# Designing a minibinder against an anti-anti-sigma factor

The target is an anti-anti-sigma factor from Actinophytocola algeriensis.

Target sequence: MGEVDLTTAPLLSAQLELAEAVVVPPAPVILDLTRVTFFESAGVNVLLDHHGRCTELGTRLQVVGSRSVTRVLALVGVDKVIQVVSSQPGPPSESPSLA

Starting binder: SNYMVIPFPTKEEMKKGLFKETEKFIKYVLKNASPETRKRLKKVLKKYKKILYLFRIKLKKSN

A model of the two together, with the target as the first chain:
């Protein structure tokens, strides 16, 4: 089970940096948190920081969350600034390359 | 592709080492991306590997 807390937040940030380095704007950076079952405020700060970074790059951050993550993000209002989708494994939004 | 999906690993995956899905993603980009994109990825990858290495050490030391 995946947990995002103060201890793991630096790893979350590092993985988002990998995606940001390779994204071709305006294609979104999509963070898959569907295997995360525990999500704390340290993770919220990472998401908001990287939302700003994605905006600077000319793209957007999108989060696909488990039910628990989606609930937490809705409670704190993050879904008002970051697109959050609650989804099952196997993303239906897979698209051809925009290249 | 036209989107960049990055999954967050479980604790068990982190204990086993490098997150395999992230590693597959890195290999794909290094093989297929433009020289400019590969250059950006290599810089960030250096930082990522250091963070992952330090994180694995902490997990092993957590007696």

Every structure and binding outcome here comes from computation, not experiment.

## Variant 1

Q: Binder S1 has no steady contact, N2 grazes target A27, and I6 packs on target Q15 and A19. What do S1Y, N2I and I6M do?

A: Predicted binding is essentially unchanged, so the start remains the working design. Y1 reaches target P26 and A27, and M6 adds target L18, but extra contacts need not bring a gain.

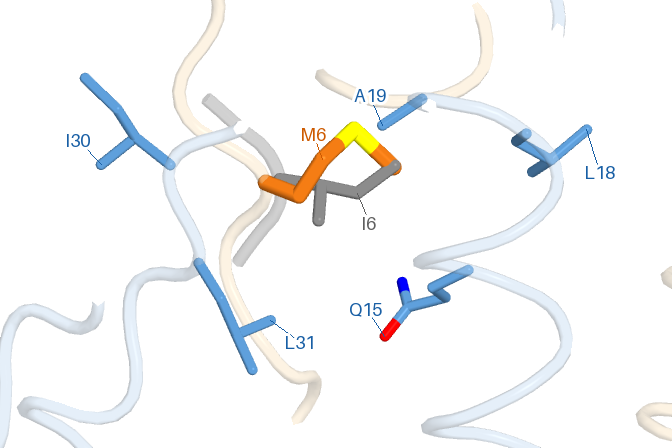
Binder change I6M beside target Q15, L18, A19, I30 and L31, with the old side chain gray, the new one orange and target residues blue. Throughout, dashed lines are the polar contacts of just the one model drawn; the discussion ignores those that don't recur across predictions.

## Variant 2

Q: Binder Y3 touches target I30, while M4 and I6 pair through their backbones with the target's strand. How do S1N, Y3P, M4V and I6V fare?

A: They are predicted to boost binding and become the working design. P3 adds target P28, V4 adds A19, and V6 trades A19 for L31. Binder F25 now meets target Q15, L18 and A19. Compact, strand-favoring valines may let the binder settle closer.

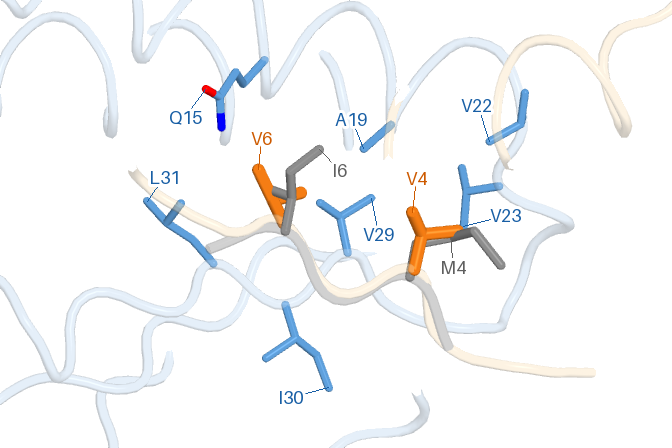
Binder changes I6V and M4V among target Q15, A19, V22, V23, V29, I30 and L31.

## Variant 3

Q: Binder Y48 packs on target L11, A14 and Q15, hydrogen bonding to Q15; I26, N32 and K58 only brush the target. What follows from I26V, N32E, Y48H and K58R?

A: The computed effect is neutral, and the working design stands. H48 hydrogen bonds to target E17 instead, perhaps an even trade.

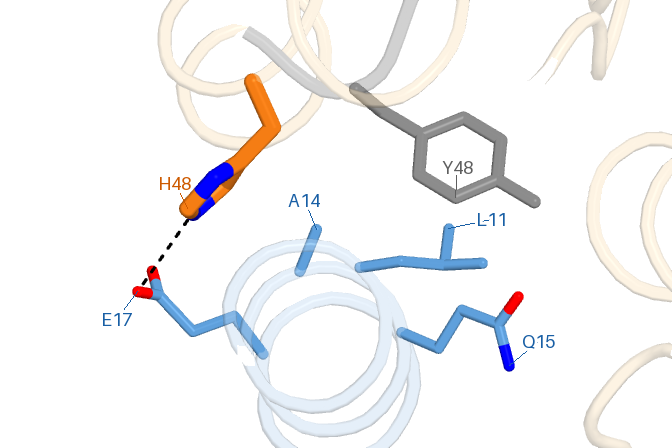
Binder change Y48H near target L11, A14, Q15 and E17.

## Variant 4

Q: Binder F25 rests on target Q15, L18 and A19, and K58 grazes target T7. What about F25I with K58S?

A: The pair is predicted to diminish binding and is dropped. Neither new residue holds a contact. Isoleucine probably lacks the ring's reach to the target helix.

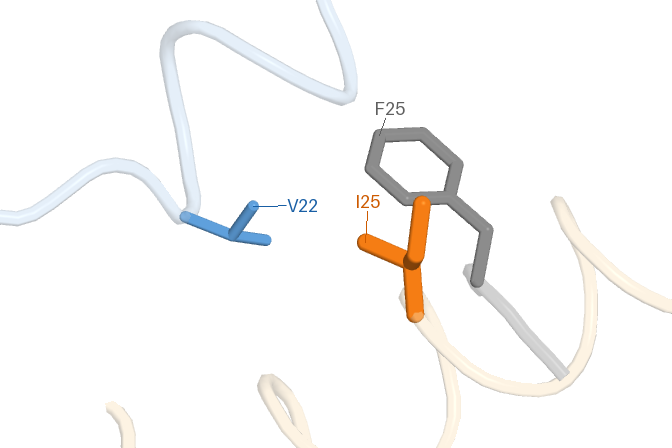
Binder change F25I near target V22, with the old binder laid onto the new pose.

## Variant 5

Q: Binder L41 packs on target L18 and A21, while I57 has no steady partner. How do L41I and I57Q compare?

A: Computed to be favorable, they enter the working design. I41 keeps only target A21 and Q57 makes no lasting contact, so the contacts do not explain the gain.

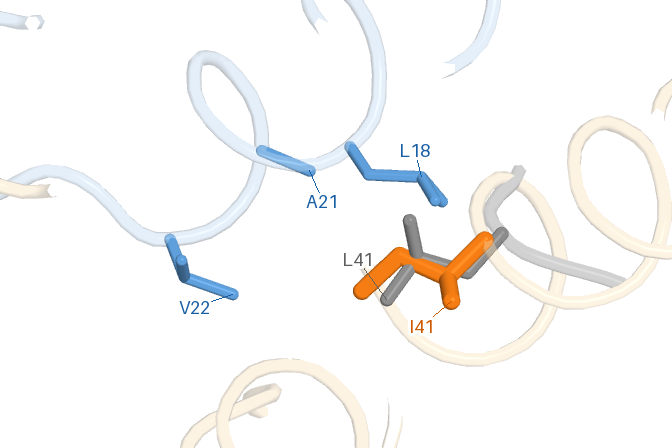
Binder change L41I beside target L18, A21 and V22.

## Variant 6

Q: Binder V29 covers target L18 and V22, and L52 skims target L11. What happens with V29K and L52A?

A: This variant is computed to be unfavorable and is set aside. K29 loses target L18, and A52 loses L11. Both changes strip cover from target leucines, a plausible cost.

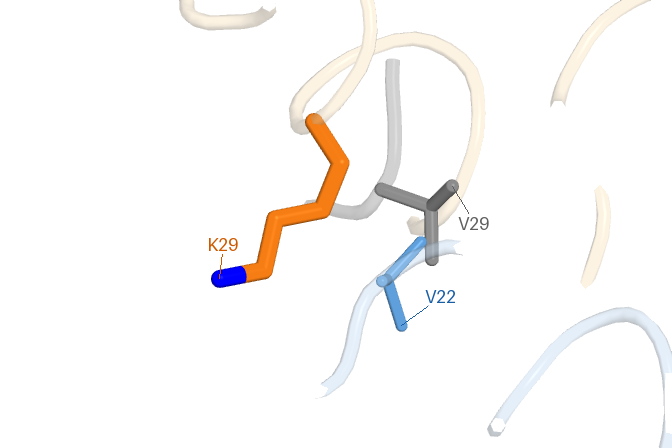
Binder change V29K near target V22, with the old binder laid onto the new pose.

## Variant 7

Q: Binder V4 packs on target A19, V22 and V23, I41 on A21 and L45 on L18, while P7's backbone bonds to target Q15. What do V4T, P7L, I41Q and L45V bring?

A: They are predicted to diminish binding sharply and are discarded. No reliable bound structure emerges. Polar groups at two hydrophobic sites may be responsible, but no change is isolated.

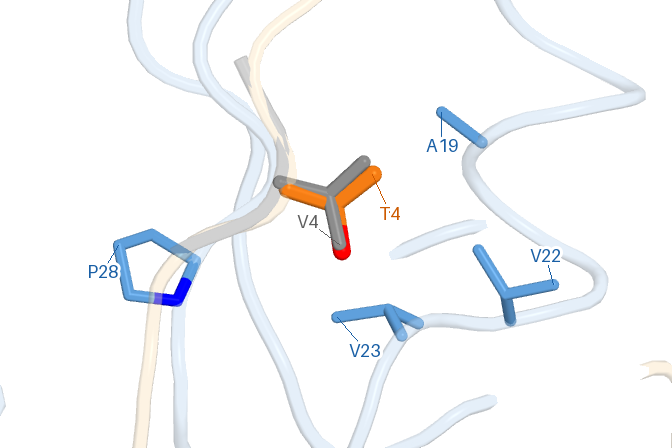
Binder change V4T with target A19, V22, V23 and P28.

## Variant 8

Q: Binder T37 lightly touches target A21, and F55 packs on target T8. Where do T37N and F55Y lead?

A: The two are predicted to boost binding, and both are kept. N37 hydrogen bonds to the backbone of target A21, and Y55 spans target T7 and T8. Polar groups may suit these two ends of the target helix.

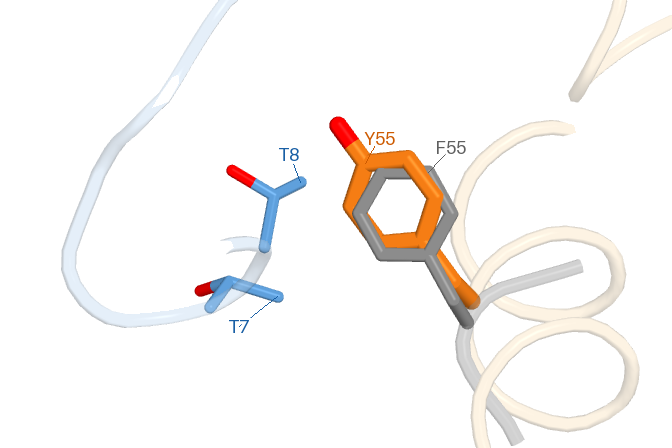
Binder change F55Y against target T7 and T8.

## Variant 9

Q: Binder V4 and V6 pair with the target strand, N37 bonds to target A21, and L52 packs on target L11. What of V4M, V6I, N37T and L52K?

A: The set is computed to be strongly unfavorable, so the working design holds. I6 gains contacts, but M4 loses target V22 and V23, T37 lacks the hydrogen bond, and K52 barely reaches target L11. Those losses probably dominate.

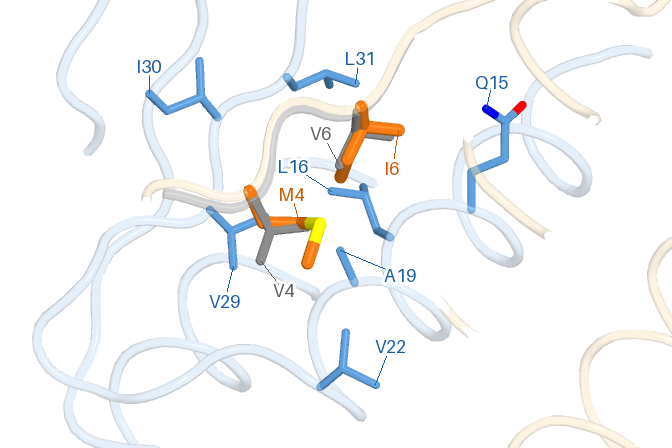
Binder changes V6I and V4M among target Q15, L16, A19, V22, V29, I30 and L31.

## Variant 10

Q: Binder P3 lies on target P28 and I30, Y55 lies on T7 and T8, and P9 brushes G2, Q15 and R35. How do P3V, P9D and Y55W fare?

A: They are predicted to diminish binding and are not kept. V3 and W55 retain their partners, and D9 even forms a salt bridge with target R35. Removing two prolines may loosen the binder's loops.

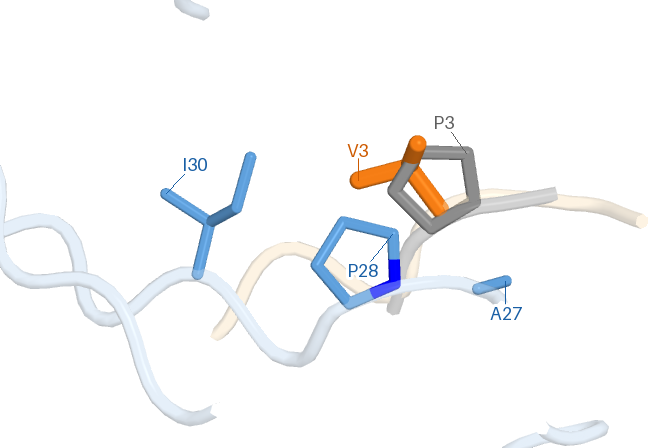
Binder change P3V near target A27, P28 and I30.

## Variant 11

Q: Binder V44 packs on target A14, E17 and L18, K58 grazes target T7, and F19 has no steady contact. What comes of F19L, V44I and K58R?

A: The working design takes all three, as they are computed to be favorable. Their partners stay the same, while binder V6 picks up target L16. The source of the gain is unclear.

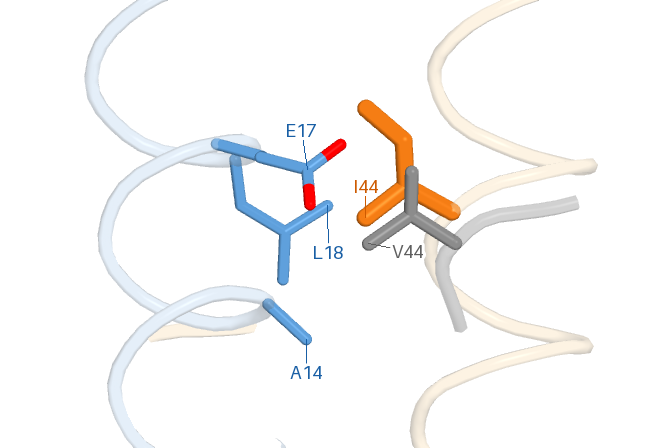
Binder change V44I against target A14, E17 and L18.

## Variant 12

Q: Binder L45 packs on target L18, and E21 has no steady partner. What do E21K and L45I do?

A: Predicted binding hardly moves, and neither is adopted. I45 still covers target L18, apparently an adequate substitute. K21 sits near the like-charged target R35 without evident net cost.

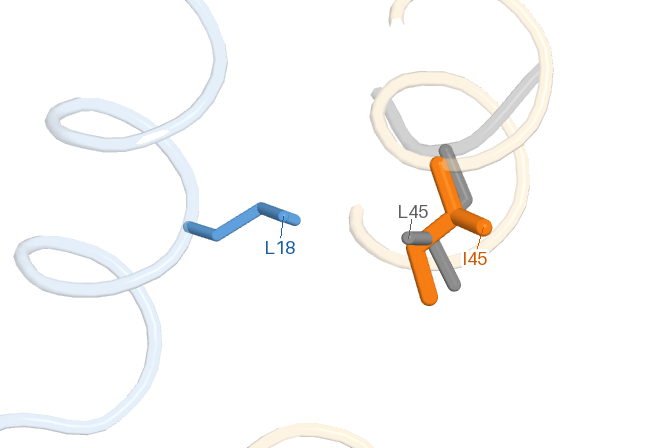
Binder change L45I beside target L18.

## Variant 13

Q: Binder F25 and L45 both pack on target L18, with F25 also on Q15 and A19. What follows from F25V and L45N?

A: A large drop in binding is predicted, and the working design stays. V25 loses its contacts, N45 only skims target L18, and binder V29 leaves it too. Uncovering this leucine is the likely cost.

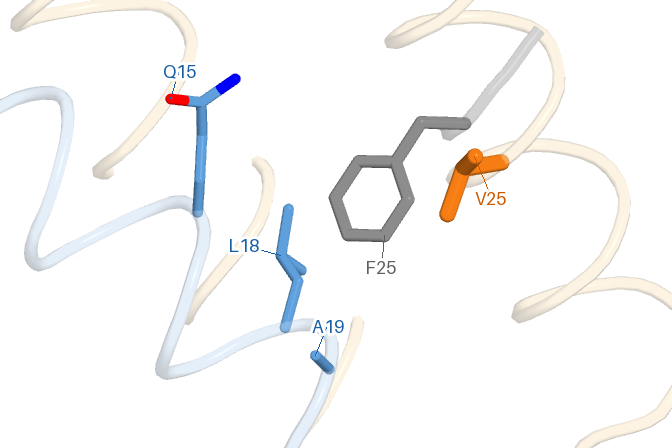
Binder change F25V near target Q15, L18 and A19.

## Variant 14

Q: Binder I44 touches target A14, E17 and L18, and I51 touches target P10 and L11. How do I44V and I51L compare?

A: They are computed to be about neutral and are left out. Both keep their partners, suggesting that similar aliphatic side chains serve here and that V44I alone may not explain variant 11.

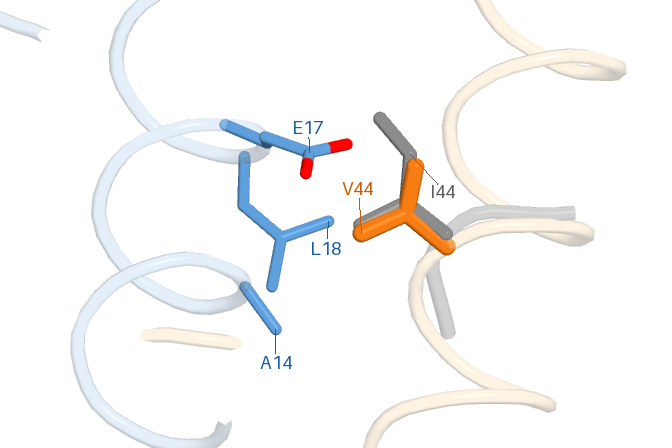
Binder change I44V against target A14, E17 and L18.

## Variant 15

Q: Binder P3 sits on target P28 and I30, V6 sits on Q15, L16 and L31, and N32 and A33 graze V22. What happens with P3L, V6N, N32I and A33L?

A: Together they are predicted to diminish binding greatly and are dropped. N6 loses the backbone bonds to target I30 and D32, while L3 takes over binder V4's packing site. The strand seems to slip out of register, perhaps because asparagine suits that hydrophobic spot poorly.

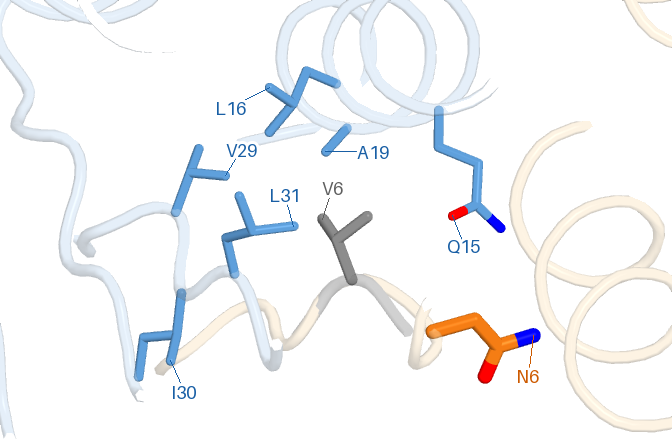
Binder change V6N among target Q15, L16, A19, V29, I30 and L31.

## Variant 16

Q: Binder E13 forms a salt bridge with target R35, N32 skims target V22, and L52 packs on target L11. What about E13G, N32R and L52I?

A: The result is computed to be unfavorable, leaving the working design in place. R32 packs on target V22 and I52 keeps L11, but the salt bridge disappears. Glycine may also weaken the binder's first helix.

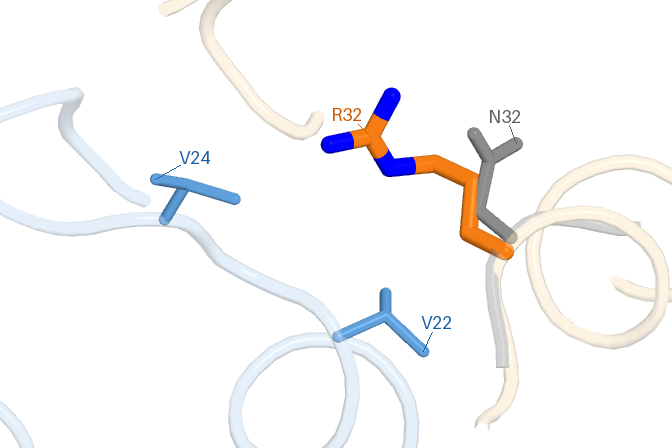
Binder change N32R near target V22 and V24.

## Variant 17

Q: Binder M14 brushes target T8 and L11, while L18, K42 and S62 have no steady contacts. What do M14V, L18E, K42L and S62E bring?

A: They are predicted to boost binding and join the working design. None holds a contact, so the effect may be indirect: binder P9 now packs on target L11, and binder K11 on target E3.

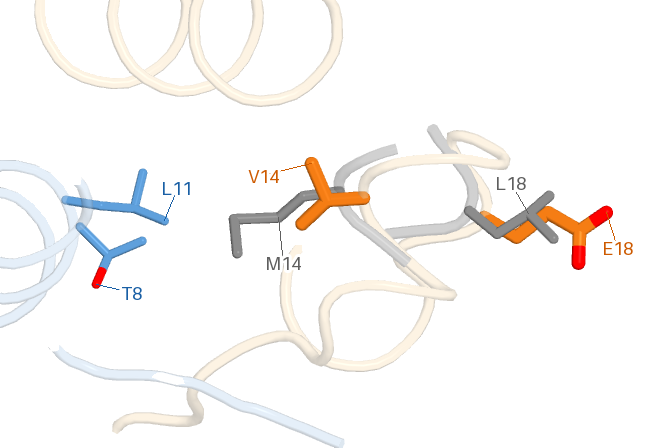
Binder changes M14V and L18E with target T8 and L11.

## Variant 18

Q: Binder K11 forms a salt bridge with target E3, N37 and P7 bond to target A21 and Q15 respectively, and P3 rests on target P28 and I30. Where do P3I, P7Q, K11I and N37I lead?

A: Computed to be strongly unfavorable, they are discarded. Q7 adds hydrogen bonds to target D32 and R35, but I11 loses the salt bridge and I37 its hydrogen bond. Those losses, plus two missing prolines, probably outweigh the additions.

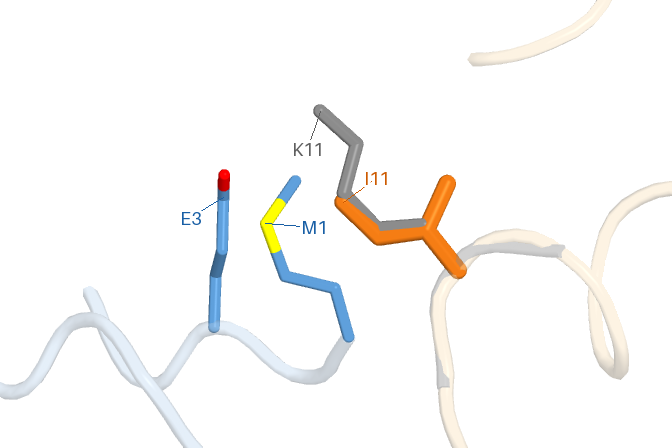
Binder change K11I beside target M1 and E3.

## Variant 19

Q: Binder P9 packs on target L11, and F25 on target Q15, L18 and A19. How do P9N and F25Y fare?

A: The pair is predicted to diminish binding and is not kept. Y25 hydrogen bonds to the backbone of target Q15 and A19, but binder N9 and F8 lose target L11. Burying a hydroxyl may not repay the lost packing.

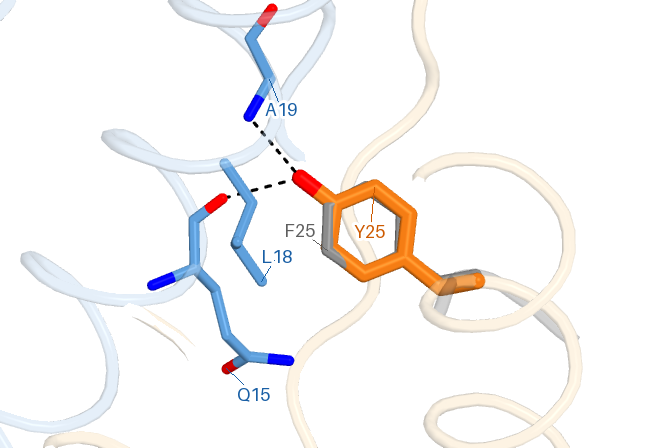
Binder change F25Y against target Q15, L18 and A19.

## What the predictions favor

The best design combines variants 2, 5, 8, 11 and 17 and is predicted to bind far better than the start.

Final binder: NNPVVVPFPTKEEVKKGELKETEKFIKYVLKNASPENRKRILKILKKYKKILYLYRQRLKKEN

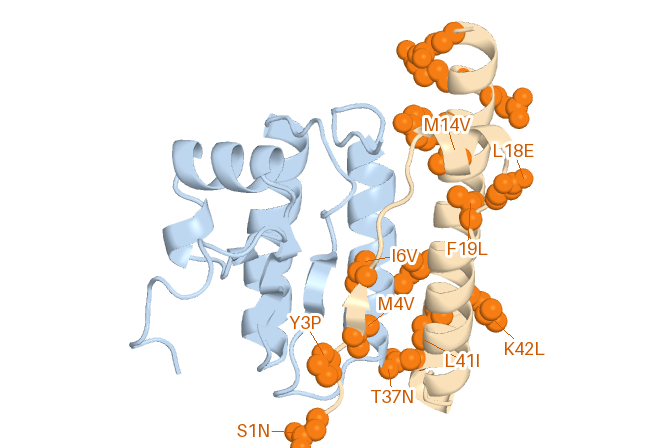
The final complex, with the target pale blue, the binder pale orange and side chains that differ from the start as orange spheres.

The predictions favor a binder strand paired with target P28, I30 and D32, with compact valines at binder positions 4 and 6. Binder F8, never varied, packs among target V4, L11, L12, L33 and V36.

The target helix wants hydrophobic cover: binder F25, V29 and aliphatic residues at 44 and 45 over target L18, and binder I51 and L52 over target L11, with Y48 and Y55 alongside. Around this core, the favored polar links run from binder K11 to target E3, E13 to R35, K47 to E17, and N37 to the backbone of A21.

Changes came in groups, so single-position lessons are inferences. The predictions argue against replacing binder F25 or prolines 3, 7 and 9, putting polar side chains at 4, 6, 29, 45 or 52, and giving up the salt bridges to target E3 and R35.